The binder covered a largely helical surface of a DUF2087 domain-containing protein from Devosiaceae. Alanine, methionine and tryptophan formed a nonpolar patch there, bordered by glutamine, glutamate and arginine. All structures and effects described here were computed, and none was measured experimentally.

Target sequence: MTDSGPPDPALEKRITRTARCFDATGRLMRWPSRRADQELALWIVWSQLPADGQLSELEVNAMLRTWHDYEDYVLLRRELCDLDLLRRTPDGRIYRRVAREMPADAAALLARIA

Starting nanobody: QVQLQESGGGLVQAGGSLRLSCTTSGFTDRIALMSWFRQAPGEEREFVGAIDTSDGRTYYADSVKGRFTISRDNAKNTFYLQMNSLKTEDTAVYYCAAYEPRLRDSGSSYYWGQGTQVTVSS

Residues are numbered sequentially along each chain, not by an antibody scheme, and mutations always refer to the binder. Initially, its framework residues Phe37 and Phe47 rested against target Glu59. Of its binding loops, CDR1 placed Leu33 on target Ala62, CDR2 paired Asp52 and Asp55 with target Arg65, and CDR3 lay across target Gln48, Met63 and Trp67. Each design was compared with the baseline, the best sequence up to that point.

The first design was Tyr59Phe/Leu103Glu/Gly107Leu. In CDR2, Tyr59 had hydrogen-bonded to target Arg65. In CDR3, Leu103 had nestled among target Gln48, Trp67, Leu110, Ile113 and Ala114, while Gly107 grazed target Ser47 and Gln48. The modelled interaction weakened. Phe59 still packed but could not form the hydrogen bond, and neither Glu103 nor Leu107 kept a stable contact. A carboxylate probably suited leucine's largely nonpolar site poorly.

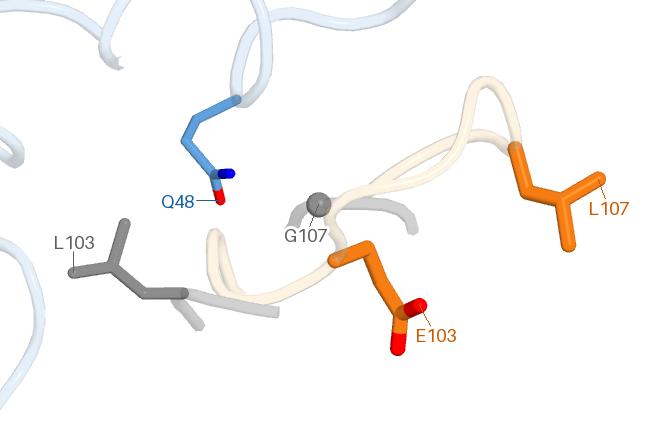
Leu103Glu/Gly107Leu near target Gln48, with old side chains gray, new ones orange and target residues blue. Throughout, dashed lines are the polar contacts of just the one model drawn; only those that persist from model to model count as bonds in the text.

Asp55Trp/Tyr99Ser/Leu103Ser replaced the same leucine, a salt bridge partner of target Arg65, and a CDR3 tyrosine that had touched target Met63 and hydrogen-bonded to target Trp67 and the Gln48 backbone. The predicted interaction became much weaker, and the binder could not be placed reliably. Losing charge pairing and CDR3 bulk together was a plausible cause.

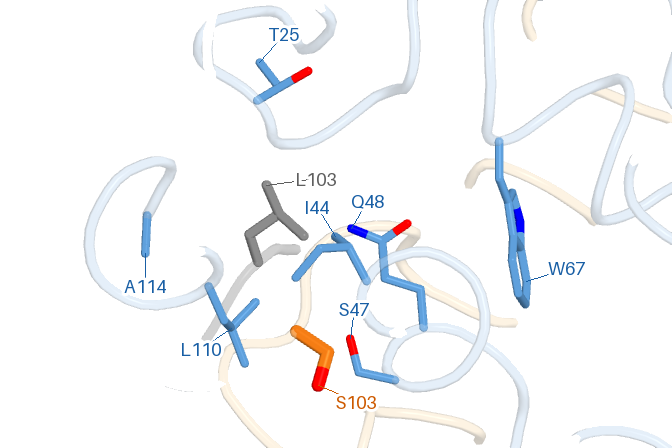
Leu103Ser among target residues including Gln48, Trp67, Leu110 and Ala114.

Asp52Phe/Leu103Ala/Ser108Arg again altered the leucine, along with Asp52, paired with target Arg65, and CDR3's Ser108, hydrogen-bonded to target Gln48. The result was a weaker modelled interaction. The binder shifted, Phe52 lay against target Arg65 and Thr66, and Ala103 and Arg108 found no lasting partners. Binder Asp55 also lost its salt bridge, so the cost seemingly spread beyond the mutated sites.

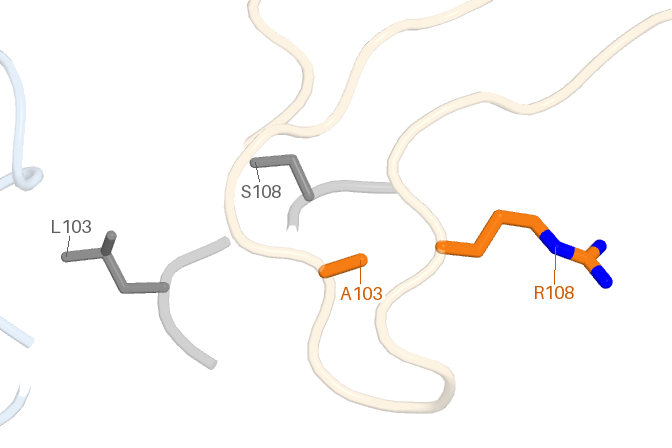
Leu103Ala/Ser108Arg, with no target residue near enough to be drawn.

Arg102Asn changed a CDR3 residue that had only brushed target Gln48 and Trp67. The modelled interaction grew stronger, and this became the baseline. The Asn102 backbone hydrogen-bonded to target Gln48, and binder Gly107 bonded backbone to backbone with target Ser47, although binder Tyr59 lost its bond to target Arg65. The shorter side chain may have let the loop settle closer.

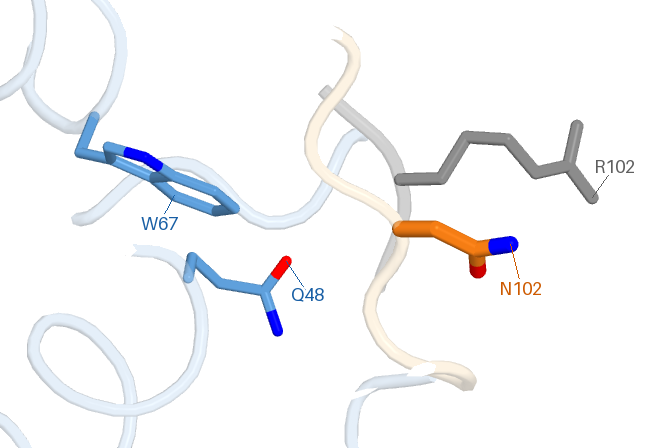
Arg102Asn beside target Gln48 and Trp67.

Ser106Gly removed a CDR3 side chain at the fringe of target Trp46, Ser47 and Arg97. Predicted strength was essentially unchanged, so serine stayed. Gly106 made only glancing contacts, and new packing by binder Leu103 and Ser108 brought no evident benefit.

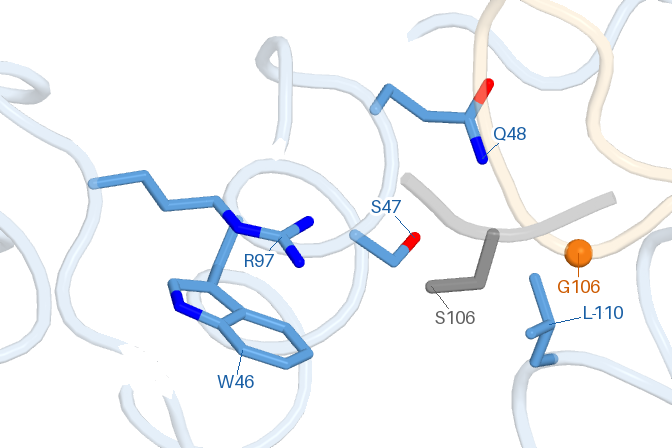
Ser106Gly with target Trp46, Ser47, Gln48, Arg97 and Leu110.

Next came Arg57Asp/Tyr59Phe/Arg104Tyr. CDR2's Arg57 had lain against target Arg65, despite their like charges, and formed a salt bridge with target Glu71. Tyr59 had covered target Leu58 and Ala62, and Arg104 had skimmed target Ala114. The computed interaction weakened sharply, leaving no dependable pose. Asp57 might have repelled target Glu71, but its effect was not isolated.

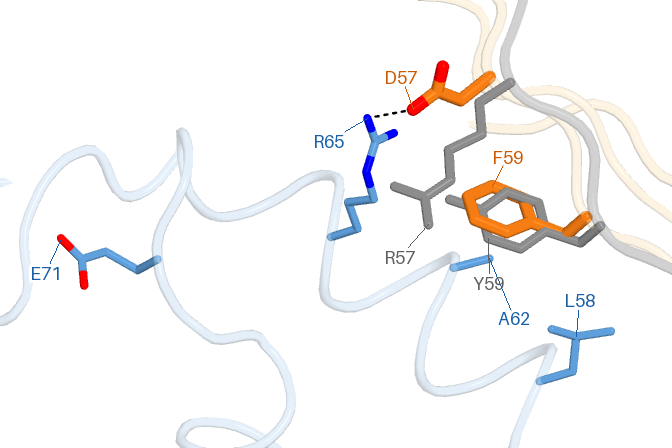
Arg57Asp/Tyr59Phe with target Leu58, Ala62, Arg65 and Glu71.

Ala32Arg/Gly107Ser/Tyr110Gln spanned CDR1 and CDR3. Ala32 had touched target Thr66, Gly107 had bonded to target Ser47, and Tyr110 had hydrogen-bonded to target Glu59 while leaning on target Met63. Together the mutations strengthened the modelled interaction, and all were carried forward. Arg32 hydrogen-bonded to the backbones of target Thr25 and Thr66 and lay along target Thr66 and Trp67, whereas Ser107 and Gln110 made little contact. Arginine, long enough to reach distant carbonyls, was the likeliest contributor, though this design alone could not establish that.

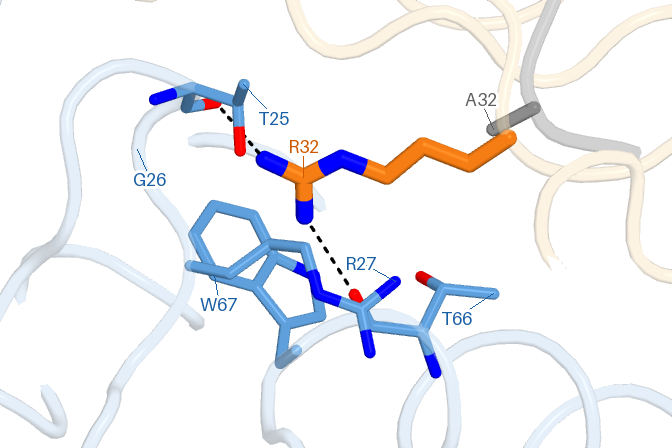
Ala32Arg with target Thr25, Gly26, Arg27, Thr66 and Trp67.

Ser106Gly was then tried on the new baseline, where the serine rested against target Ser47. The predicted interaction was weaker. Glycine scarcely reached the target, and binder Leu33 lost contact with target Met63. A previously neutral mutation had acquired a cost, perhaps because serine now had packing to lose.

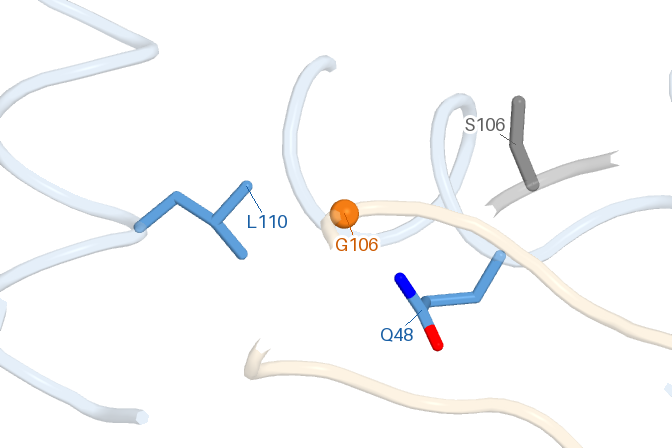
Ser106Gly near target Gln48 and Leu110.

Arg32Ala/Pro101Gly/Ser106Arg replaced the backbone-binding arginine, that same serine, and a CDR3 proline seated on target Gln48 and Trp67. Modelled binding became far weaker, with no trustworthy placement. Earlier designs had tolerated Ala32, so a floppier loop with Gly101 or the bulk of Arg106 probably contributed.

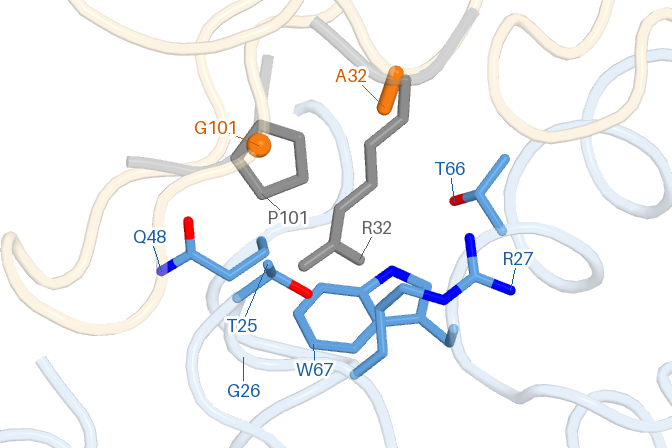
Arg32Ala/Pro101Gly overlaid on the baseline pose, near target Thr25, Gln48, Thr66 and Trp67.

Asp52Tyr exchanged an acid paired with target Arg65 for an aromatic residue. This weakened the computed interaction. Tyr52 packed against target Ala62 and Arg65 and hydrogen-bonded to the former's backbone, but the binder moved and its Arg32 let go of target Thr66. The new contacts apparently did not repay that loss and the missing salt bridge.

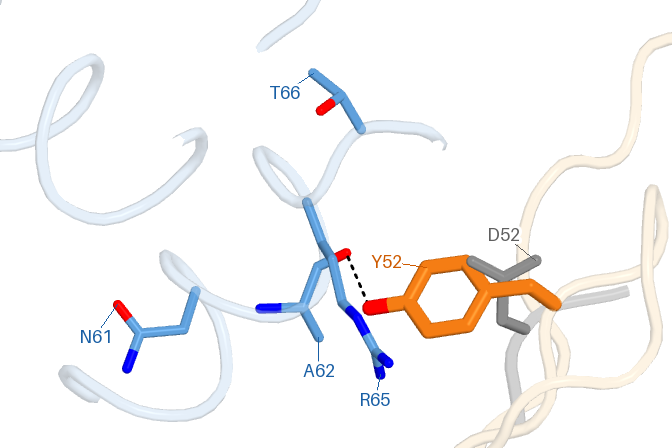
Asp52Tyr with target Asn61, Ala62, Arg65 and Thr66.

Leu33Trp enlarged a CDR1 side chain lying on target Ala62, Met63 and Thr66. A much weaker modelled interaction followed. Tryptophan reached target Ala62, Met63 and Trp67, but in a shifted pose that separated binder Arg32 from target Thr66 and broke binder Asp52's salt bridge. The ring was probably too large for the space.

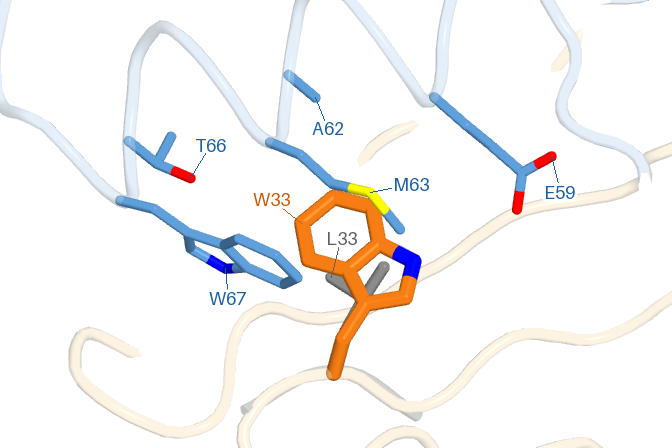
Leu33Trp with target Glu59, Ala62, Met63, Thr66 and Trp67.

Gln110Phe put a ring where glutamine had lightly touched target Pro50, Glu59 and Met63. The predicted interaction lost strength. Phe110 packed against target Pro50 and Met63, while binder Ser106 left target Ser47. These contacts did not clearly explain the result.

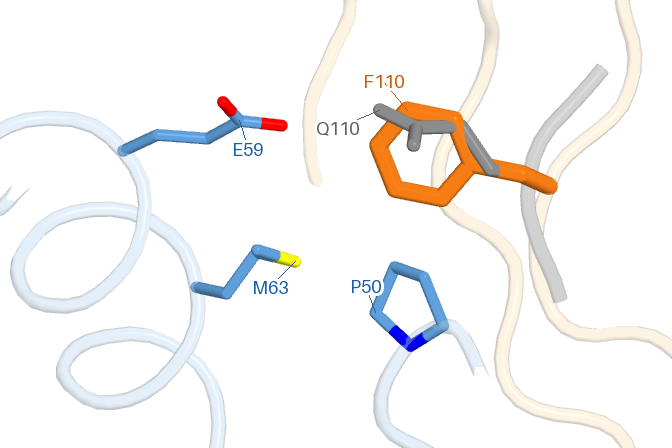
Gln110Phe beside target Pro50, Glu59 and Met63.

Asp52Thr substituted a small neutral residue at the salt bridge to target Arg65. In the model, the interaction weakened. Thr52 hardly met target Arg65 or Thr66. Since both small and large neutral replacements fell short, the negative charge itself appeared to matter.

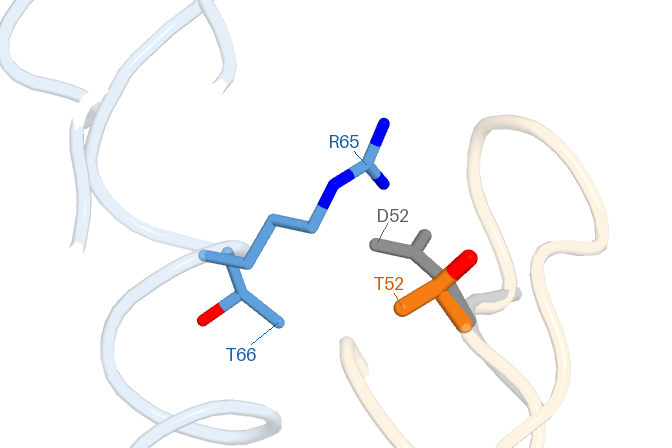
Asp52Thr beside target Arg65 and Thr66.

Arg32Ser shortened the side chain that had spanned target Thr25, Thr66 and Trp67. The modelled interaction weakened greatly. Serine retained only packing against target Thr66. This isolated change supported the view that arginine's reach and hydrogen bonds were important to the baseline.

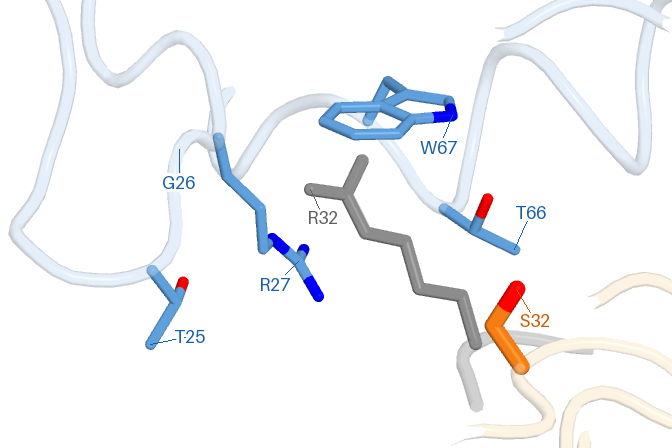
Arg32Ser with target Thr25, Gly26, Arg27, Thr66 and Trp67.

Arg57Ile/Tyr99Phe/Pro101Ala altered the partner of target Glu71 and the tyrosine and proline that both engaged target Gln48 and Trp67. Predicted binding was far weaker. Ile57 could form no salt bridge, Phe99 packed without hydrogen bonding, Ala101 held only target Trp67, and binder Leu103 lost some packing. The missing polar contacts were a likely cause, though no single mutation could be blamed.

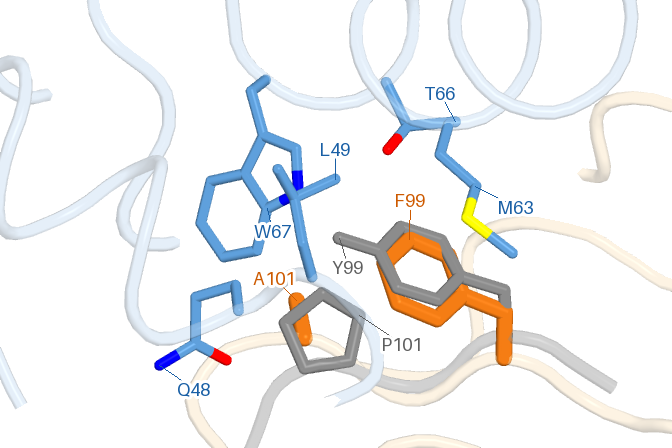
Tyr99Phe/Pro101Ala with target Gln48, Leu49, Met63, Thr66 and Trp67.

Tyr59Lys replaced the ring covering target Leu58 and Ala62 with a flexible, charged chain. The computed interaction became much weaker, and no reliable pose emerged. Lysine presumably matched these nonpolar residues poorly and may have been repelled by target Arg65.

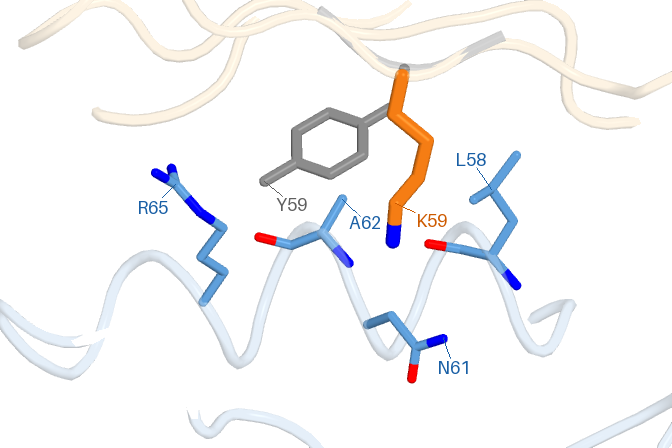
Tyr59Lys overlaid on the baseline pose, with target Leu58, Asn61, Ala62 and Arg65.

Ser108Pro changed a CDR3 residue that by then had no persistent target contact. The modelled interaction strengthened, and the mutation was kept. Pro108 fitted against target Gln48, Leu49 and Pro50, and binder Leu103 regained target Trp67 and Ile113, although binder Pro101 and Ser106 gave up some packing. Proline probably supplied nonpolar surface while restraining the loop in a suitable shape.

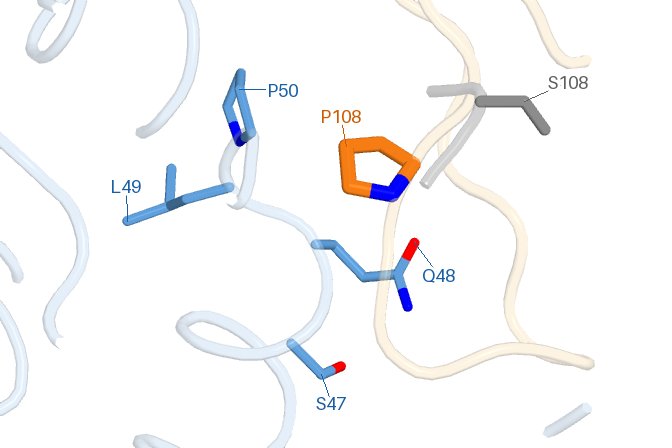
Ser108Pro with target Ser47, Gln48, Leu49 and Pro50.

The best design overall carried Ala32Arg/Arg102Asn/Gly107Ser/Ser108Pro/Tyr110Gln. Its interface was modelled with confidence, and its predicted interaction was far stronger than that of the starting nanobody.

Final sequence: QVQLQESGGGLVQAGGSLRLSCTTSGFTDRIRLMSWFRQAPGEEREFVGAIDTSDGRTYYADSVKGRFTISRDNAKNTFYLQMNSLKTEDTAVYYCAAYEPNLRDSSPSQYWGQGTQVTVSS

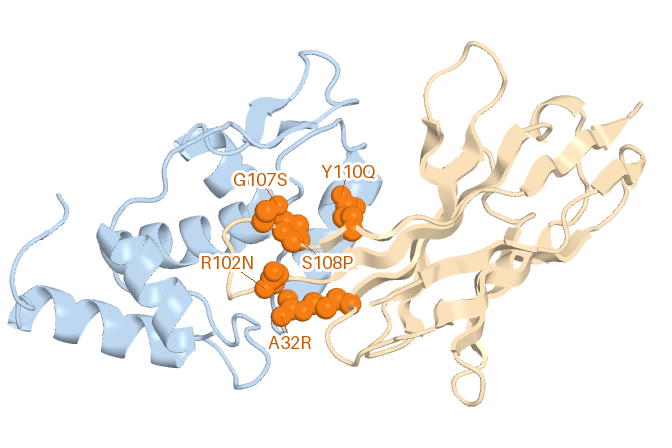
The final complex, with the target pale blue, the binder pale orange and the mutated side chains as orange spheres.

Taken together, the predictions favored a snug nonpolar center surrounded by specific polar contacts. In the binder's CDR1, that meant arginine at 32 to reach the target backbone and leucine rather than tryptophan at 33. In CDR2, they favored an acid at 52 facing target Arg65 and tyrosine at 59 over target Leu58 and Ala62. In CDR3, they preferred asparagine at 102 and proline at 108 beside target Gln48, with serine at 106 and glutamine rather than phenylalanine at 110. Binder Asp55 and Arg57 supplied salt bridges, Tyr99 a hydrogen-bonding ring, and Pro101 and Leu103 nonpolar packing, although these were tested only in combination. The predictions argued against neutralizing binder position 52, shortening 32, placing charge at 59 or probably 103, and adding bulky rings that gained local contacts while displacing the rest of the interface.